How does a protein grip a surface where aromatic and aliphatic side chains lie right beside charged ones? Covering the oily groups is favorable, but any charge that loses its water needs a new partner. That is the problem posed by this site on a winged helix-turn-helix transcriptional regulator from Bacillota.

Here is the target: MTAYEEKKELPACPVATSVSLIGGKWKLLIRYLKSCTLRFNELQRDLDGISQKVLTDSLRQMIDDGLVYRIDYHENPPRVDYGLTDLGKDMMPIINALADFGNYYKTIVE

And here is our starting binder, a nanobody: QVQLVESGGGLVQPGGSLRLSCVASGFTSSERGRLLTGWFRQAPGKEREGLSLIGGGPRGYTSYSDSVKGRFTISRDNAKNTVYLQMNSLKPEDTAVYYCVAYNQGAPDGKLYWGQGTQVTVSS

Predicted complex (target, then binder):
């Protein structure tokens, strides 16, 4: 059984399903996974202000959702890299549209 | 069973170009759609380094490491089950064994398949 098969409680509404994948400020970190492989510390540095715990939890959730992959090289010293799956890249136009609206909204209220 | 076979390595002068090929076999059509396929390299005394990956899905998403972005281009030919790496503006620092890799995005623990490697030497 895969991790996808164990994630049982997707919302019935398709929009709610998509929102559940990006819920939370730091899940939008997907925009920073720009190289084919990135170390945890490289990503944390690019996301100024994120704590180690929040980044760890966010990556774990996105891996569980199938948006991020994690490659463990099984080396000594240990080495792990992160990147976007094809599904994660499919989310990018959606996230860009959210960013575009957010910028527009700021022009209205600021 | 599952095999990744690289070709196209060799000796080239700095500033030159090479094109690597990787033929993948032993995957079902369904598996191919879920694979990330691409290239890693290992220079003498260094760790294996991820260079570029291309998705098996219809959009063919690509990604690159910063070290090769702008110089290397990954592409695929699905009819031939082949992935290519076009390497331009080669530098002596690019001297390494180049490995074709395939990664199953659909598996949480990710199985990474490696080819045997092909030597690329950039020297005067």
């Amino acid at each position: 059984m895969t991790a996808y098969e164990e994630k049982k409680e997707l919302p019935a509404c398709p929009v709610a399903t998509s929102v559940s994948l990006i819920g939370g400020k730091w899940k939008l970190l997907i925009r920073y996974l720009k190289s084919c492989t990135l170390r945890f510390n490289e990503l944390q540095r690019d996301l100024d202000g994120i704590s180690q715990k929040v980044l760890t939890d966010s990556l774990r959730q996105m891996i569980d959702d199938g948006l991020v992959y994690r490659i463990d090289y099984h080396e000594n010293p240990p080495r792990v890299d992160y990147g976007l799956t094809d599904l994660g890249k499919d989310m990018m136009p959606i996230i860009n549209a959210l960013a575009d609206f957010g910028n527009y909204y700021k022009t209205i209220v600021e | 069973q599952v095999q990744l076979v690289e070709s196209g390595g060799g000796l080239v002068q700095p500033g030159g170009s090479l094109r690597l090929s990787c033929v993948a076999s032993g995957f079902t059509s369904s598996e191919r759609g879920r694979l990330l396929t691409g290239w890693f390299r290992q220079a003498p005394g260094k760790e294996r380094e991820g260079l570029s990956l291309i998705g098996g899905g219809p959009r063919g998403y690509t990604s690159y490491s910063d070290s090769v972005k702008g110089r290397f281009t990954i592409s695929r030919d699905n009819a031939k089950n082949t992935v290519y790496l076009q390497m331009n503006s080669l530098k002596p620092e690019d001297t390494a064994v180049y490995y074709c890799v395939a990664y199953n995005q659909g598996a949480p623990d990710g199985k990474l398949y490696w080819g045997q490697g092909t030597q690329v030497t950039v020297s005067s």

Nothing here is measured in a lab; every structure and every effect comes from computation. Numbering runs sequentially along each chain, not by an antibody scheme. Each variant is built on, and compared with, the best design so far, which we call the reference.

We begin in CDR2 with L53I and G55F. The binder's L53 rests against target C36, while G55 grazes target D86. Predicted affinity falls steeply, and the complex has no reliable arrangement. Branching at 53 or bulk at 55 could disturb the fit, but we cannot separate them.

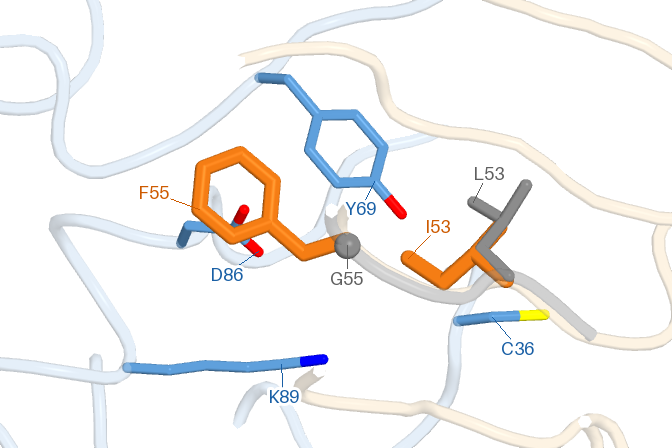
L53I and G55F are overlaid on the reference pose near target C36, Y69, D86 and K89, with old side chains gray, new ones orange and target residues blue. Throughout, dashed lines are the polar contacts of just the one model drawn; the text follows the consensus of the predictions, so the two can differ.

Now take G55N with P108N. The glycine lies just within reach of target D86, and P108 in CDR3 has no regular partner. The modelled interface deteriorates badly, again without a trustworthy pose. Both variants so far replace G55, hinting that its small size or backbone freedom matters.

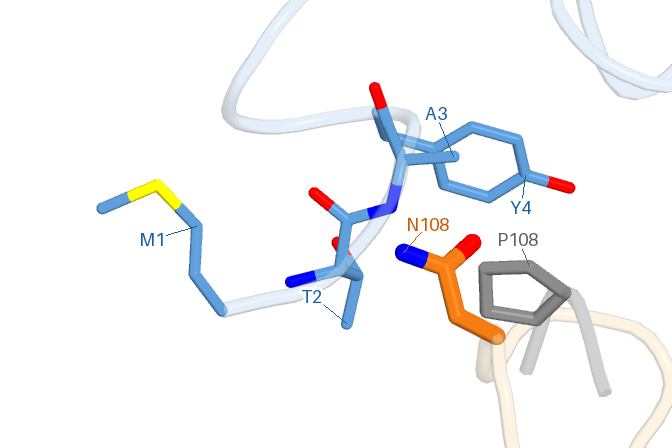
P108N is overlaid on the reference pose near target M1, T2, A3 and Y4.

Next come L36R and Y61T. L36 in CDR1 leans on target Y69; Y61 in CDR2 lies across target D86, K89 and D90, hydrogen-bonding to D90. There is a large fall in predicted affinity, and the binder cannot be placed with confidence. Losing either the leucine's packing or the tyrosine's broad coverage could be responsible.

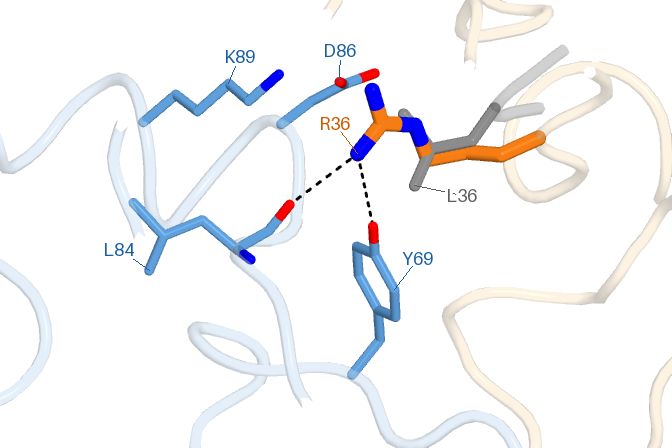
L36R is shown with target Y69, L84, D86 and K89.

What about G106Y, in CDR3, where the glycine only brushes target Y4? The modelled interface improves, and this becomes the reference. The tyrosine nestles among target Y4, G66, T85 and L87 and hydrogen-bonds to the L87 backbone, while binder G56 gains a backbone hydrogen bond to target D86. The ring probably fills vacant space, with a polar partner close at hand.

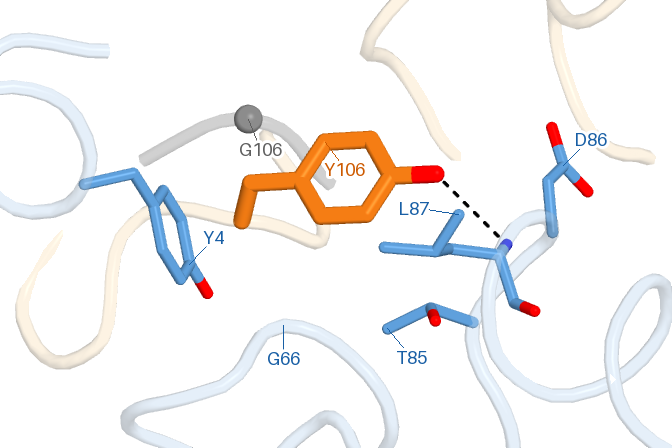
G106Y is shown with target Y4, G66, T85, D86 and L87.

L36R now comes alone, replacing the leucine against target Y69. Predicted affinity falls. The arginine still meets Y69 and forms a salt bridge with target D86, but it also approaches the positive target K89. Binder L53 loses target C36, and binder Y103 loses its hydrogen bond to the target R70 backbone. Repulsion and disturbed packing may outweigh the salt bridge.

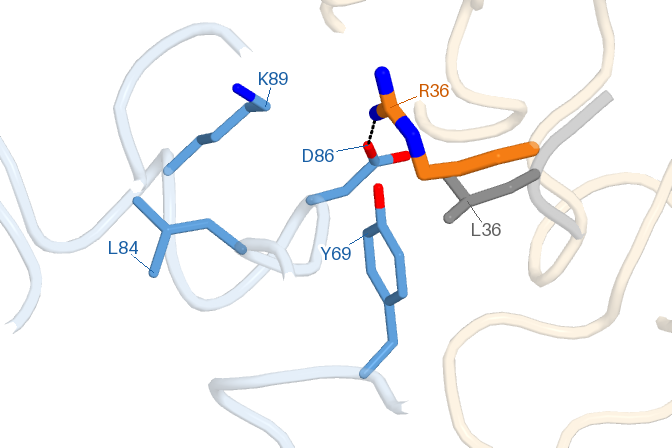
L36R appears beside target Y69, L84, D86 and K89.

G110I changes a CDR3 glycine with no consistent target contact. Predicted affinity rises, so we carry the mutation forward. The isoleucine settles on target Y69 and I71, plausibly shielding their hydrophobic surface from water. Binder Y103 trades its hydrogen bond to target R70 for one to Y69, binder Y106 gains a backbone pairing with target A3, and binder S63 leaves target C36.

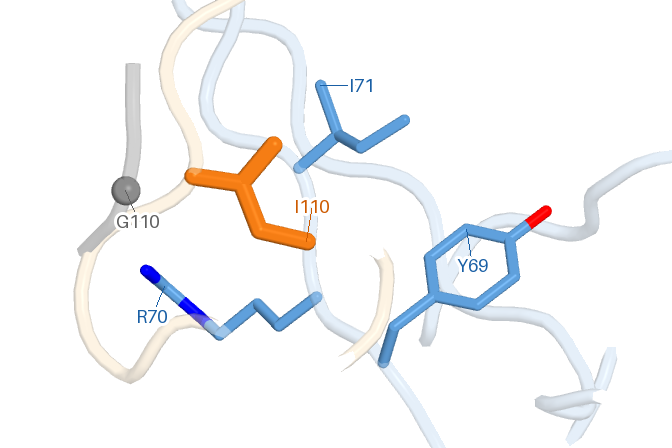
G110I is shown with target Y69, R70 and I71.

Consider L53F together with Y103F. L53 touches target C36, while Y103 covers target Y69 and I71 and hydrogen-bonds to Y69. The modelled interface improves, and both mutations enter the reference. F53 reaches Y69 as well as C36, and F103 keeps its packing without the hydrogen bond. Binder E47 also engages target R79, and binder S63 returns to C36, although binder G56 and G57 lose backbone bonds to target D86. A more hydrophobic surround may suit Y69, but this pair cannot tell us which mutation matters.

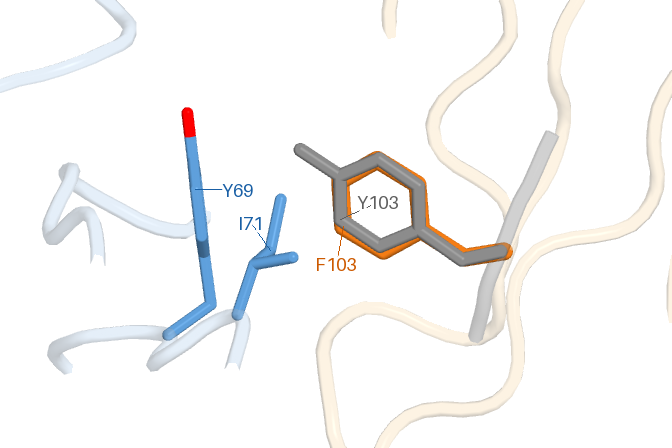
Y103F is shown with target Y69 and I71.

With I110Q, we replace the side chain lying on target Y69 and I71. The modelled interface deteriorates. Glutamine merely skims target Y69 and R70, and its amide is presumably a poor cover for this oily patch.

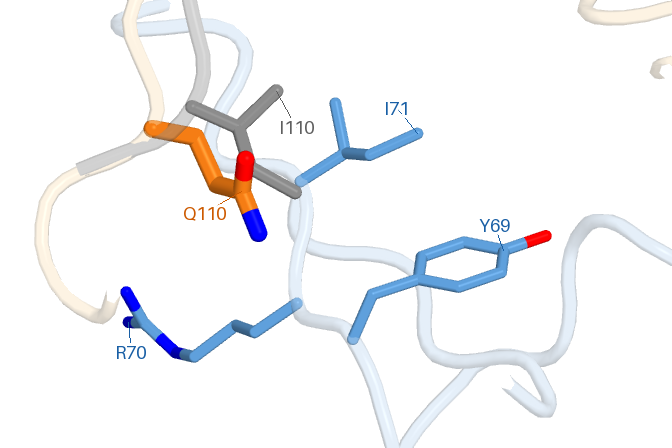
I110Q appears beside target Y69, R70 and I71.

F103Y puts the hydroxyl back on the ring that contacts target Y69 and I71. Down goes predicted affinity. The hydrogen bond to Y69 returns, yet binder F53 loses Y69, binder E47 stops packing against target R79, and binder Y64 loses its backbone pairing with target C36. So phenylalanine itself helps here, perhaps because accommodating the hydroxyl shifts other contacts.

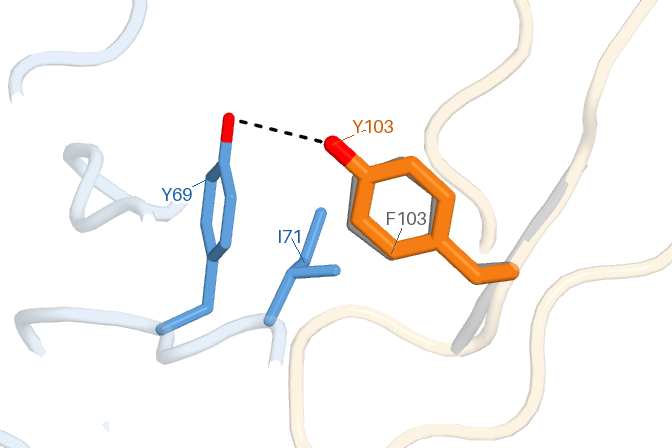
F103Y is shown with target Y69 and I71.

R59S replaces a CDR2 arginine that forms a salt bridge with target D90. Predicted affinity holds steady, and the reference stays. Serine hardly reaches D90, so the bridge seems to add little, as is common when water competes for the charges.

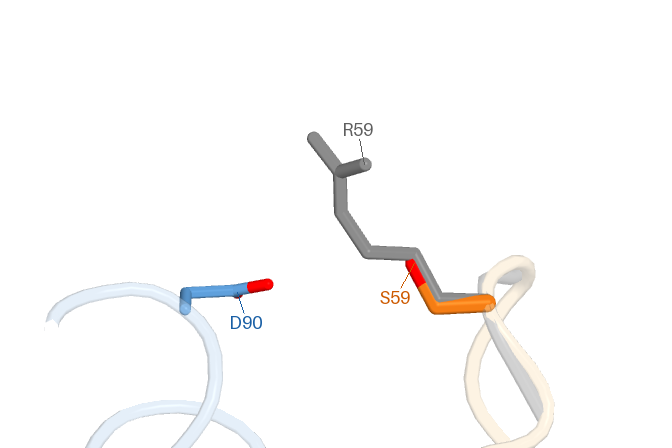
R59S appears beside target D90.

In CDR3, A107V alters a residue without a lasting target contact. The modelled interface is essentially unchanged, and we keep alanine. Valine finds no partner either, which likely explains the indifference.

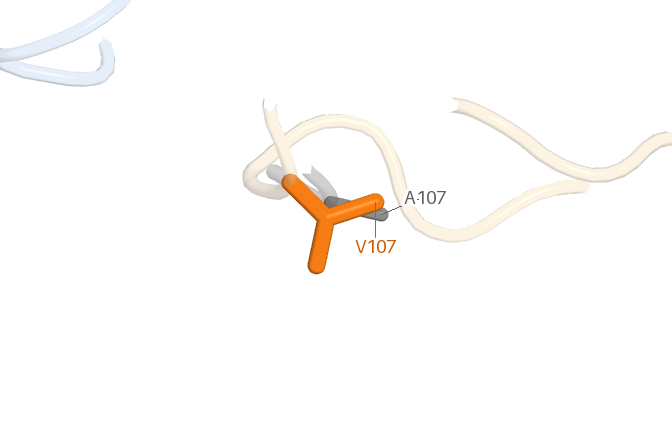
A107V is shown with no target residue near enough to draw.

G56F puts a ring where the binder just grazes target D86. Predicted affinity stays level, so glycine remains. Phenylalanine makes the same marginal contact, suggesting there is room here but little to grip.

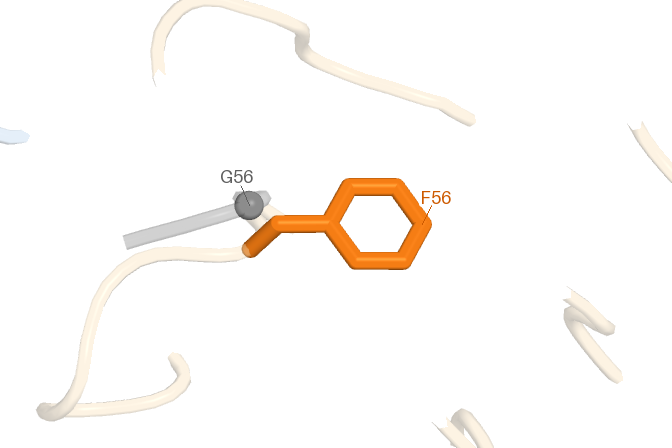
G56F is shown with no target residue in drawing range.

Now pair G55H with F103N. G55 sits at the fringe of target D86, and F103 lies on target Y69 and I71. The modelled interface deteriorates severely, leaving no dependable pose. Asparagine would give up aromatic packing and histidine may crowd position 55; either could account for the loss.

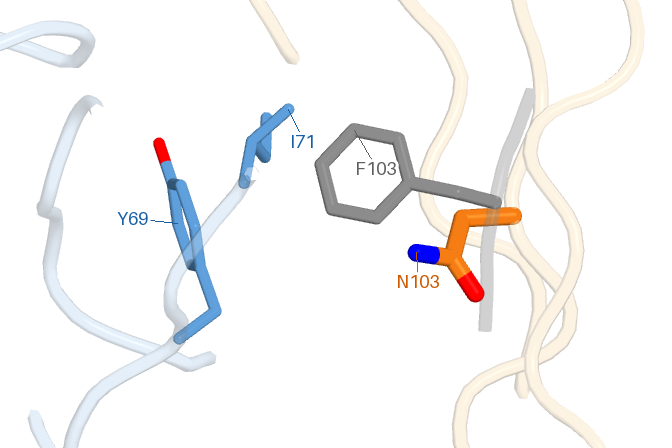
F103N is overlaid on the reference pose near target Y69 and I71.

L36V shortens the CDR1 side chain that meets target Y69. Predicted affinity falls. Valine makes no sustained contact, binder F53 slips off Y69, and binder S63 and Y64 lose target C36. Taken with the arginine result, this suggests that position 36 needs both reach and a nonpolar tip.

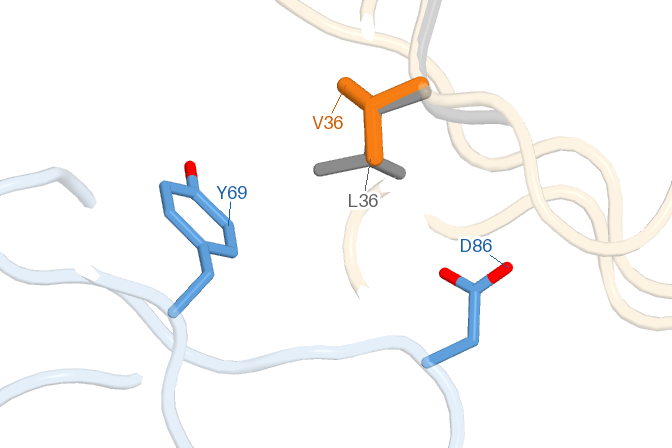
L36V is shown with target Y69 and D86.

I110V trims a carbon from the residue covering target Y69 and I71. We see no appreciable change in the modelled interface, and isoleucine stays. Valine only brushes target R70 and I71. Glutamine's contacts are similarly faint, so contacts alone do not explain the difference; staying nonpolar may be what counts.

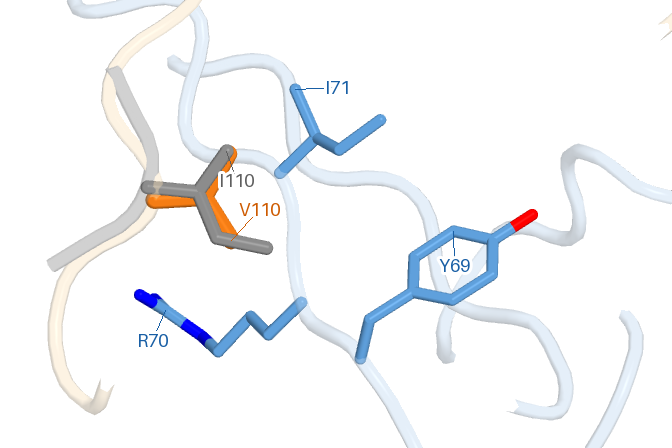
I110V appears beside target Y69, R70 and I71.

Further along CDR3, L112H replaces a leucine that spans target I71 and Y73. Predicted affinity falls sharply. Histidine keeps I71 but not Y73, and binder F53 and I110 both lose target Y69. The polar ring probably fits this strand poorly and unsettles the neighboring packing.

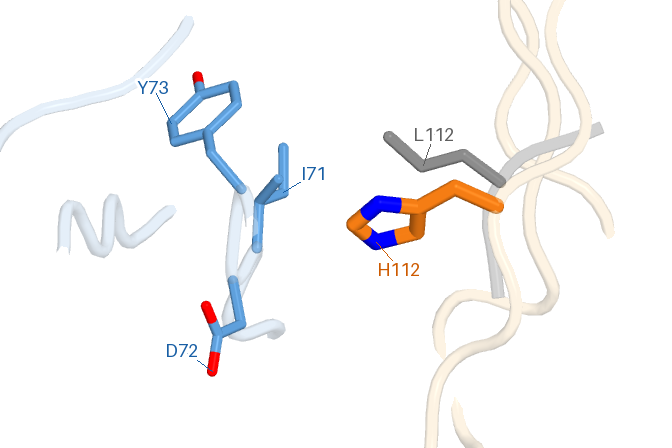
L112H is shown with target I71, D72 and Y73.

Then we have P108L with L112W. The proline has no stable partner, while the leucine sits against target I71 and Y73. The modelled interface deteriorates. L108 skims target I63 and D64, and W112 holds only I71. Binder F53 loses target Y69, and binder I110 loses both Y69 and I71. The resemblance to histidine suggests a shape mismatch at 112, though P108L may contribute.

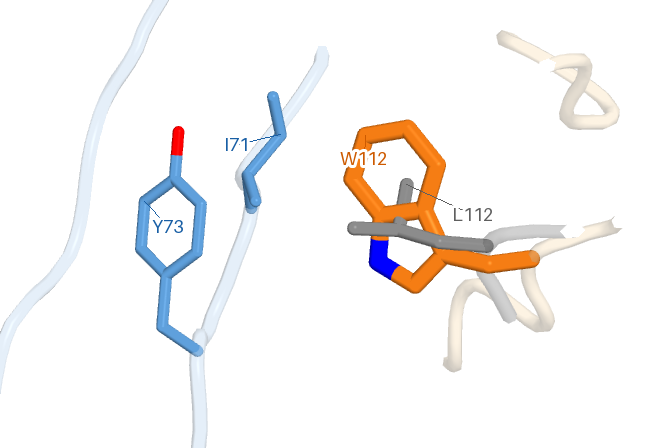
L112W is shown with target I71 and Y73.

S30R and F53L change a CDR1 serine with no regular contact and the ring bridging target C36 and Y69. Predicted affinity is about the same, and the reference stands. R30 finds no partner, L53 touches only C36, and binder I110 loses target I71. Unless the arginine compensates, the ring at 53 appears dispensable.

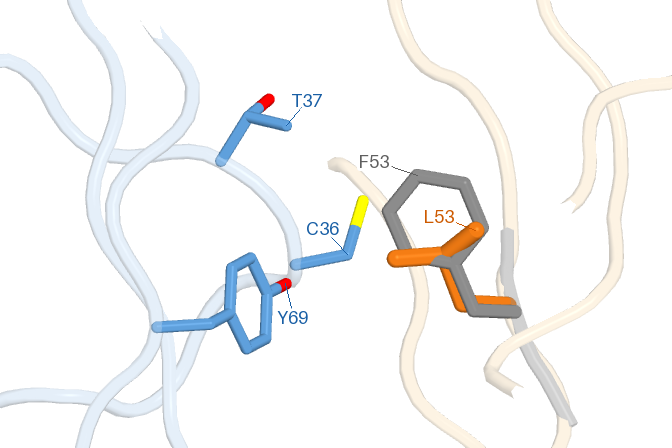
F53L appears beside target C36, T37 and Y69.

The best design overall therefore carries L53F, Y103F, G106Y and G110I. Its interface is predicted with confidence and is far better than the modelled starting one.

Its sequence is: QVQLVESGGGLVQPGGSLRLSCVASGFTSSERGRLLTGWFRQAPGKEREGLSFIGGGPRGYTSYSDSVKGRFTISRDNAKNTVYLQMNSLKPEDTAVYYCVAFNQYAPDIKLYWGQGTQVTVSS

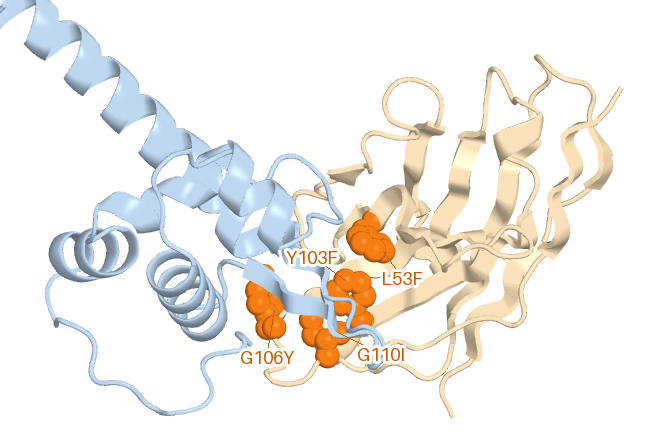
The whole complex shows the target in pale blue and the binder in pale orange, with L53F, Y103F, G106Y and G110I as orange spheres.

So what does this target want? The predictions favor well-fitted hydrophobic cover over its Y69, I71 and Y73. On the binder, that means leucine at 36 and 112, phenylalanine at 103, isoleucine or valine at 110, and phenylalanine or probably leucine at 53, beside target C36. They also favor tyrosine at 106, reaching between the target's N-terminus and its T85 and L87.

Around that core, the modelled binder keeps polar contacts: Y61 and Q105 near target D86, and E47 with target R39 and R79. None of these is tested alone. The salt bridge from binder R59 looks optional, and positions 56 and 107 accept larger residues without predicted gain.

The predictions disfavor polar or charged replacements in the hydrophobic cluster, even when they bring a hydrogen bond or salt bridge, and they disfavor shortening binder L36. They also argue for keeping binder G55, since every variant that replaces it fares far worse, though always alongside another mutation.